Substitutions in a nanobody against a bacterial histidine kinase

The target was a histidine kinase from Pseudomonadota, possibly a single domain of it: MTIARPVATAVAALLMIAPAFAKNFAVPTKNPAVTITVPNDWKTQAIGYGYSARPQDESVFFSVEFADARNIDKMMATNDAWMKENKIKKVEPIKADAPLNGIPATVFQYRTTDENGPTKVDFILLPAGENRVIMLTVWGSDEEREAHGNELDAIFGSIKSIN

The starting nanobody, numbered sequentially rather than by an antibody scheme, was: EVQLVESGGGLVQPGGSLRLSCAASGFSFRLRSKIGWVRRAPGKGEELVAYIAPKDGITDYADSVKGRFTISADISKNTAYLQMNSLRVEDTAVYYCAKLNPFNPDDIEHWGQGTLVTVSS

All structures and binding effects here were computed rather than measured, so take them as a prediction model's plausible guesses.

The first variant was K99->V in the nanobody's CDR3, where the lysine formed a salt bridge with target E58 and a hydrogen bond to the backbone of target D57. Predicted binding was weaker than for the starting design, which remained the reference. The variant could not be placed reliably on the target, probably because a valine side chain can make neither interaction.

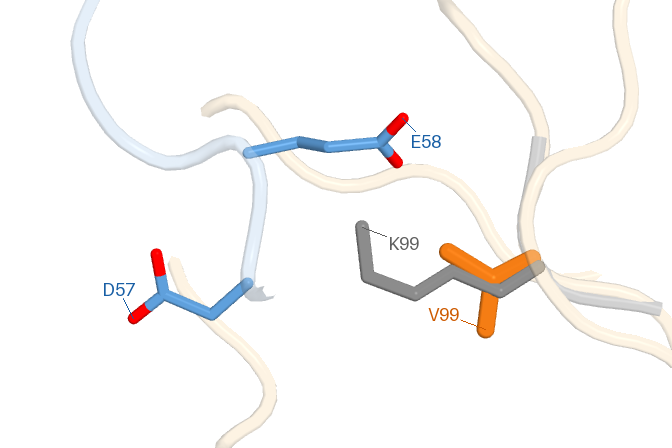
K99->V overlaid on the reference pose, with the old side chain gray, the new one orange, and target D57 and E58 blue. The close-ups each come from a single predicted structure, whose polar contacts are dashed; the description keeps to bonds found in a majority of the models.

In I58->A/D107->E, the original CDR2 isoleucine only grazed target E115, while the CDR3 aspartate formed a salt bridge with target R54. The modelled interface improved, and this variant became the reference. A58 still grazed E115, E107 had no consistent partner, and binder K55 stopped resting against target N116. These contacts did not explain the gain, and neither substitution was tested alone.

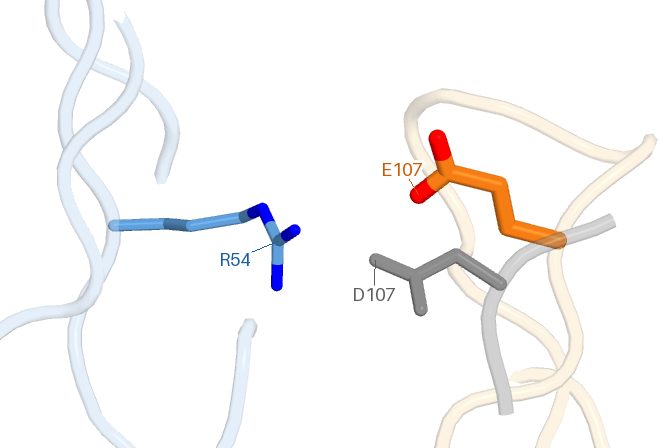
D107->E, shown with target R54.

Y51->N/F103->M replaced two aromatic residues. Y51 in CDR2 hydrogen-bonded to target E115, and F103 in CDR3 nestled against target E58, S59, V60, F61 and W139. The pair was predicted to weaken binding greatly. No dependable binding mode emerged. Asparagine may have been too short to reach E115, and flexible methionine may have fitted the partly aromatic patch less well than a flat ring.

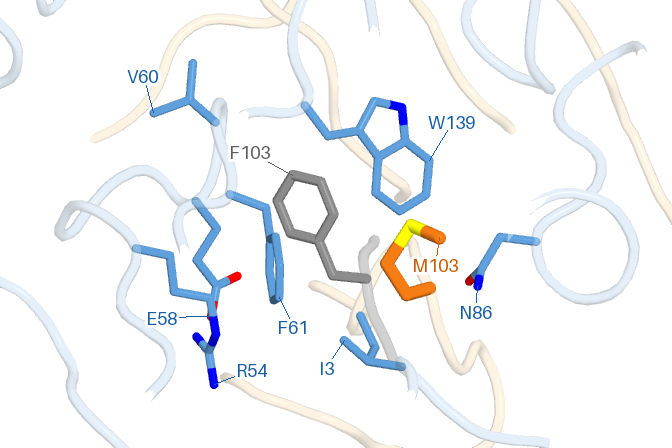
F103->M overlaid on the reference pose, among target residues including V60, F61 and W139.

R32->Q changed a CDR1 arginine that formed salt bridges with target D114 and E144, hydrogen-bonded to T119, and lay against S59, N116 and W139. Its backbone also bonded to E144. The variant was predicted to bind far more weakly, and its placement was uncertain. Glutamine is shorter and neutral, so it presumably could not engage both acidic groups as arginine had.

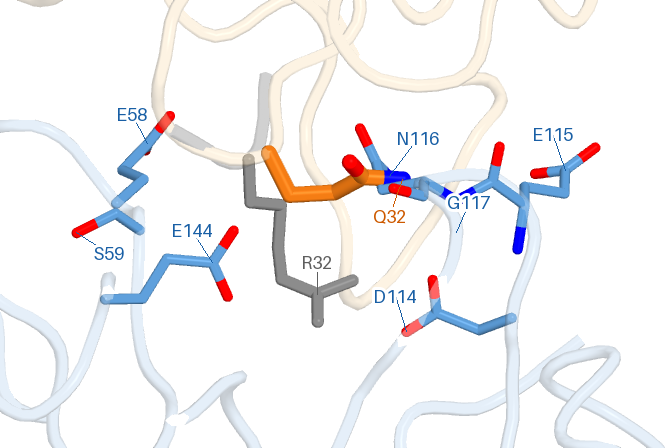
R32->Q on the reference pose, with target residues including D114, N116 and E144.

Next came N101->Y/E109->D in CDR3. N101 lightly touched target R54 and E58, while E109 paired with target K43 and R54 despite lying near the like charge of E58. The modelled interface deteriorated sharply, leaving no trustworthy contacts to inspect. The tyrosine may have crowded the loop, or the shorter aspartate may have fallen short of its positive partners.

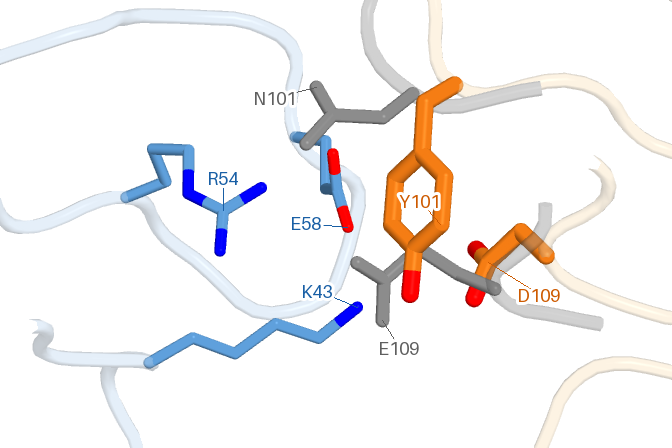
N101->Y and E109->D beside target K43, R54 and E58.

A53->E/K55->N altered CDR2, where A53 brushed target E115 and N116, and K55 made a hydrogen bond to target S141 and a salt bridge with E144. Predicted binding was much weaker, with no well-defined complex. The pair put an acid near target E115 and removed a positive charge near E144, so both changes plausibly suited this acidic surface poorly.

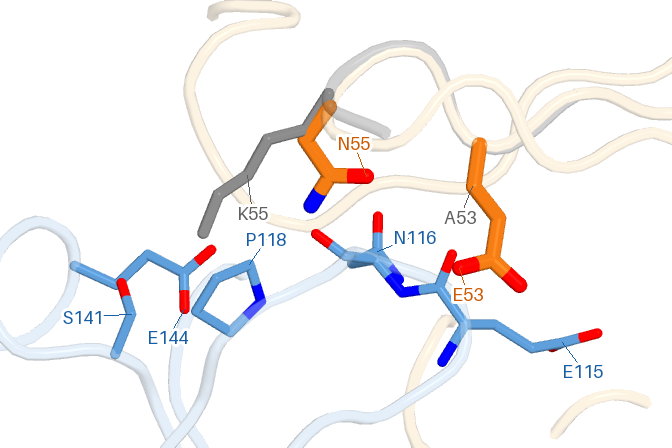
A53->E and K55->N on the reference pose, near target E115, N116, S141 and E144.

In S33->A/D106->Y, the CDR1 serine had used its backbone to hydrogen-bond to target N116, and the CDR3 aspartate had no lasting target contact. Together they were predicted to weaken binding severely, and the nanobody found no settled position. The contacts offered little explanation, since alanine retains the same backbone groups. Either original side chain might have helped shape its loop.

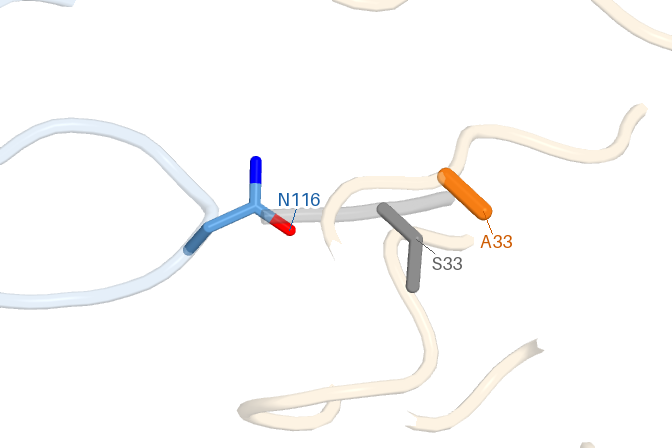
S33->A next to target N116.

D56->E lengthened a CDR2 side chain that rested against target N116 and G117. This variant was predicted to bind much more weakly. Its contacts could not be assigned with confidence, but the charge was unchanged, which suggested that the extra length or flexibility was poorly tolerated so close to the target loop.

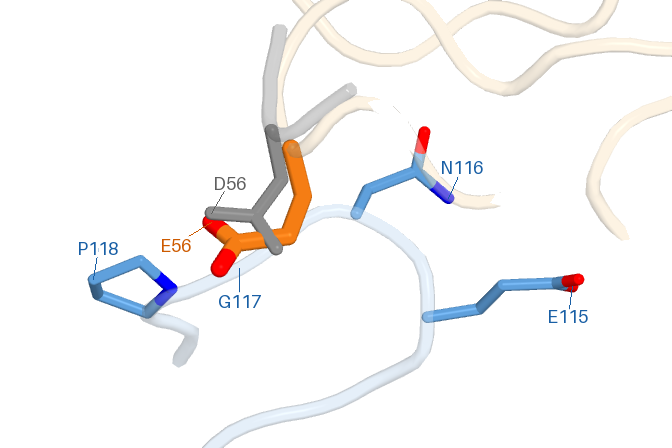
D56->E alongside target E115, N116, G117 and P118.

G26->K added a side chain in CDR1, where glycine made only glancing contact with target D57. Predicted binding fell steeply, and no convincing arrangement remained. A nearby acid was evidently not enough to make lysine useful. Glycine can adopt backbone angles that strain other residues, and the loop may have depended on that freedom.

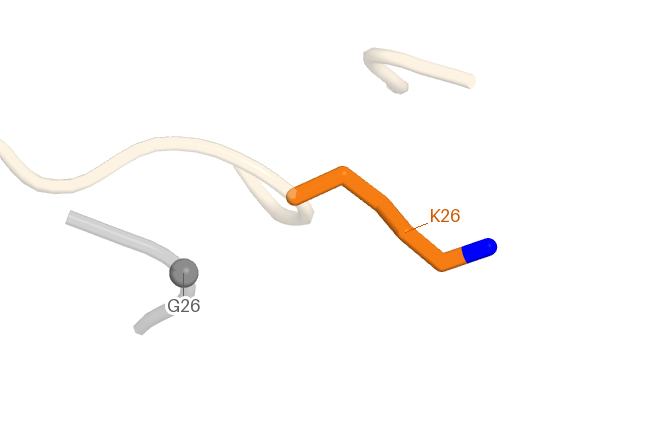
G26->K, with no target residue close enough to be drawn.

R30->N/P102->H combined a change at a CDR1 arginine that had no regular target partner with one at a CDR3 proline that sat against target E58. The modelled interface deteriorated badly, with no reliable placement. Proline restricts the backbone and may have positioned neighbouring binder F103, although losing a positive charge against an acidic site could also have mattered.

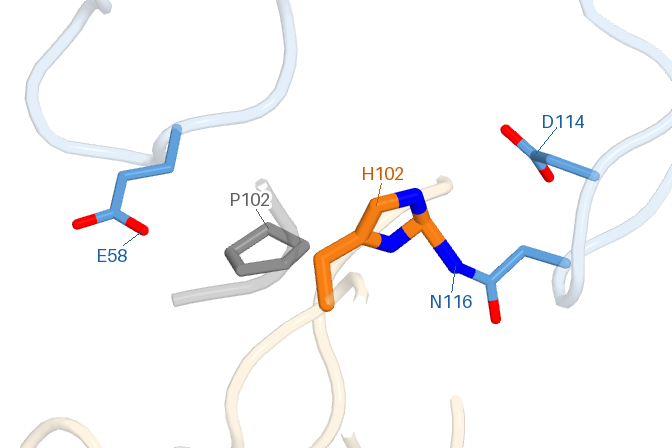
P102->H with target E58, D114 and N116.

F27->N replaced a CDR1 ring that leaned on target D57. It was predicted to weaken binding substantially, and the geometry of the complex was unresolved. That modest contact hardly accounted for so large a loss. The phenylalanine may also have supported the fold of CDR1, a job that a small polar residue would do poorly.

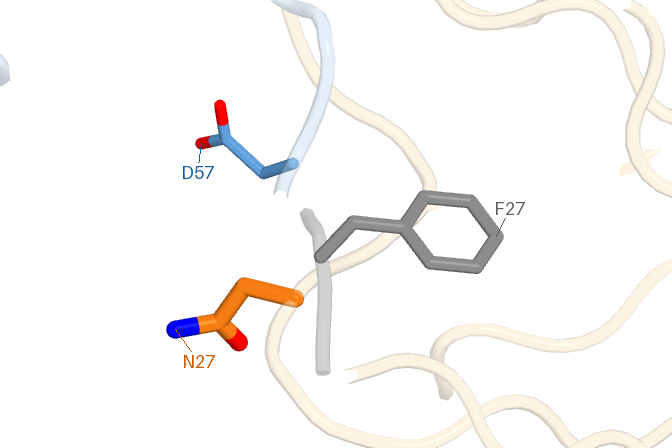
F27->N overlaid on the reference pose beside target D57.

A53->V/F103->Y enlarged both the alanine bordering target E115 and N116 and the phenylalanine seated against target E58 to F61 and W139. Predicted binding was far weaker, and no clear binding mode survived. Valine's branch may have crowded the target loop, or tyrosine's hydroxyl may have been buried without a partner. As with F103->M, a second substitution prevented blaming position 103 alone.

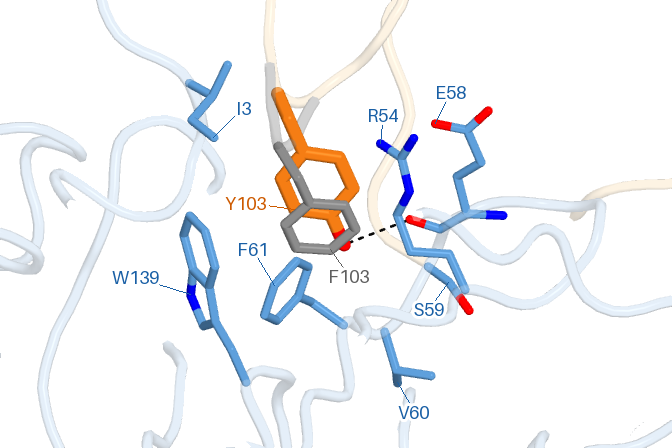
F103->Y among target residues including S59, V60, F61 and W139.

R32->K kept the positive charge at the position that bridged target D114 and E144. The variant was predicted to bind far more weakly and lacked a dependable pose. Taken with R32->Q, this suggested that neither polarity nor charge was sufficient. Arginine's broad, flat guanidinium group can donate hydrogen bonds to separate partners in a way that lysine struggles to match.

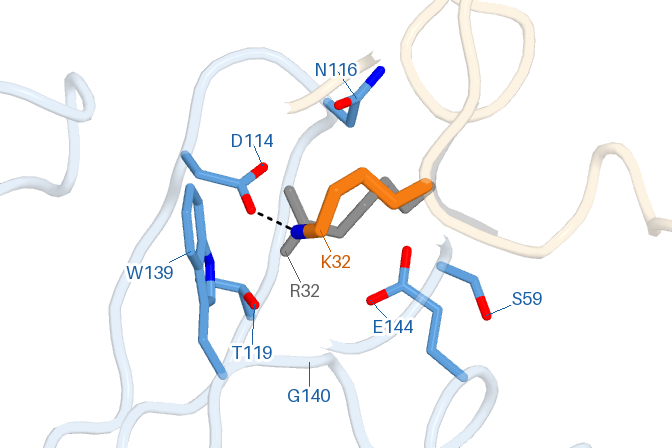
R32->K with target residues including D114, T119, W139 and E144.

K99->G removed the side chain that reached target E58 and the backbone of D57. The modelled interface deteriorated greatly, and new contacts could not be established. Both valine and glycine lacked the lysine's charged tip, the likeliest shared cause of their losses. Glycine may also have loosened the base of CDR3.

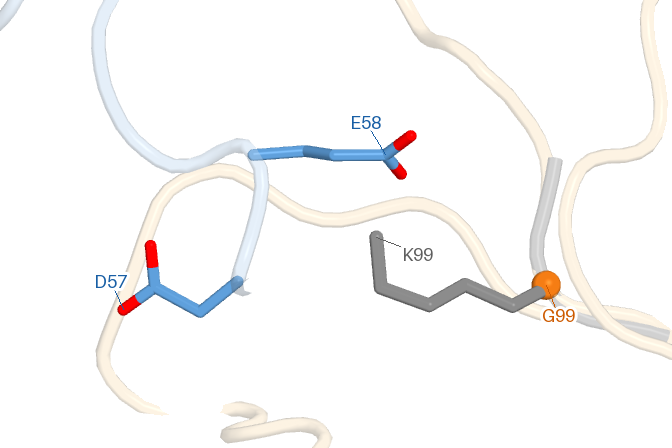
K99->G on the reference pose, with target D57 and E58.

L31->H exchanged a CDR1 leucine that lay against target S59, E143 and E144. It was predicted to strengthen binding, and the variant became the reference. H31 had no persistent target contact, but the nanobody shifted. Binder Y51 gained a hydrogen bond to target K87, and both Y51 and A53 settled against target E115. Meanwhile, binder F27 left target D57, and R32 lost its contacts with target S59 and T119. The benefit may have come from this repositioning, or from taking a greasy side chain off a polar surface.

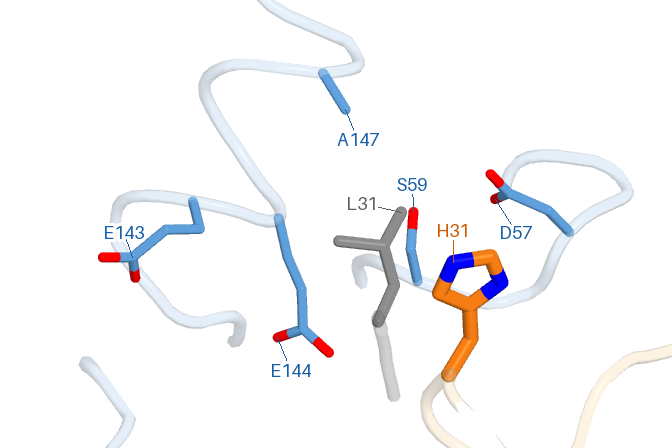
L31->H with target residues including S59, E143 and E144.

Y51->F/P102->L removed the hydroxyl that now bonded to target K87 and E115, along with the proline touching target E58. Predicted binding was much weaker than for the new reference, with no credible placement. Phenylalanine keeps the ring but cannot make those hydrogen bonds, and leucine gives up proline's rigidity. Either could have been responsible.

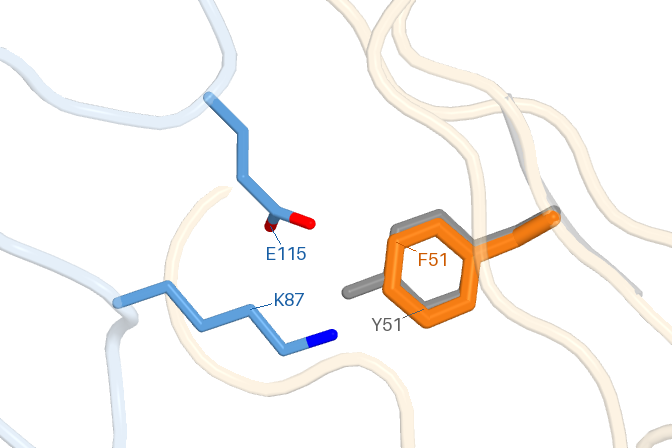
Y51->F overlaid on the reference pose, with target K87 and E115.

E107->L changed the CDR3 glutamate introduced earlier, which at this point just reached target Q45. The variant was predicted to bind far more weakly, and its orientation was uncertain. So light a contact did not explain the loss. Since aspartate and glutamate had both supported a complex, the position may have preferred an acidic or at least polar group.

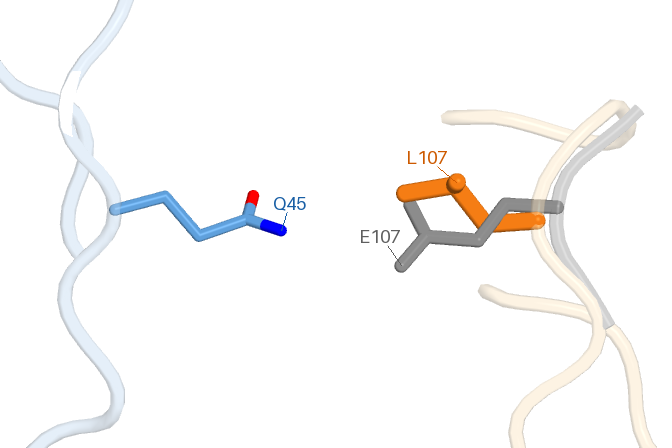
E107->L on the reference pose near target Q45.

D56->T put a neutral, branched residue in place of the aspartate lying against target N116 and G117. Predicted binding was stronger, and the substitution was kept. T56 hydrogen-bonded to the backbone of target E115 while staying against N116, and binder R32 regained contact with target S59. Given the result with glutamate, a compact hydrogen-bond donor seemed to suit this acidic loop better than either acid.

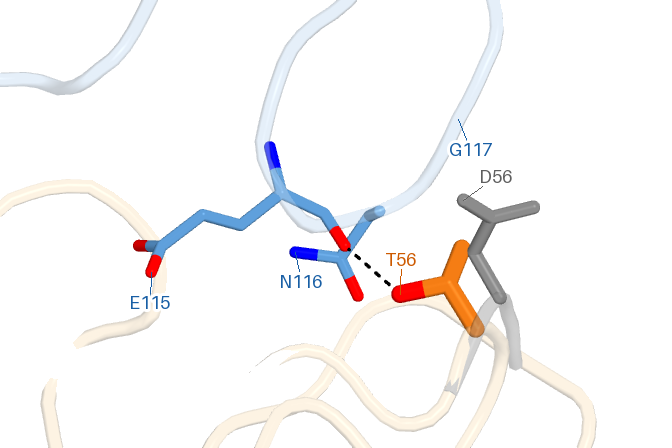
D56->T beside target E115, N116 and G117.

The best design overall carried L31->H/D56->T/I58->A/D107->E. It had a confidently modelled interface and was predicted to bind far more tightly than the start.

Its sequence was: EVQLVESGGGLVQPGGSLRLSCAASGFSFRHRSKIGWVRRAPGKGEELVAYIAPKTGATDYADSVKGRFTISADISKNTAYLQMNSLRVEDTAVYYCAKLNPFNPDEIEHWGQGTLVTVSS

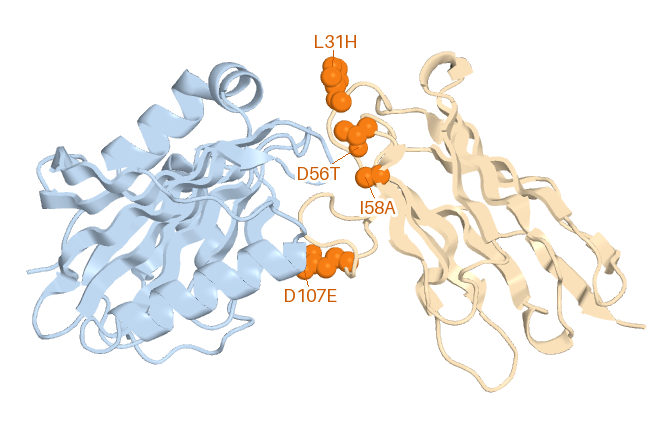
The whole final complex, with the target pale blue, the nanobody pale orange, and side chains that differ from the start as orange spheres.

Against this target, the predictions favored positive side chains placed precisely at the acidic residues: binder R32 between target D114 and E144, K34 at target E115, and K99 at target E58. Position 32 appeared to need arginine specifically. They also favored keeping binder F103 against target V60, F61 and W139, with P102 beside it, although the evidence for both came from paired substitutions.

Around target E115 and N116, the preferred binder residues were a hydrogen-bonding tyrosine at 51, a small residue at 53 and threonine at 56, with histidine preferred to leucine at 31 in CDR1. Binder acids fitted where the target was basic or polar, with D60 at target K87, E109 at target R54 and E107 at target Q45. The predictions argued against removing the charges at 32 and 99, lengthening the acid at 56, putting leucine at 107, or assuming that lightly contacting loop residues such as binder G26 and F27 were free to change.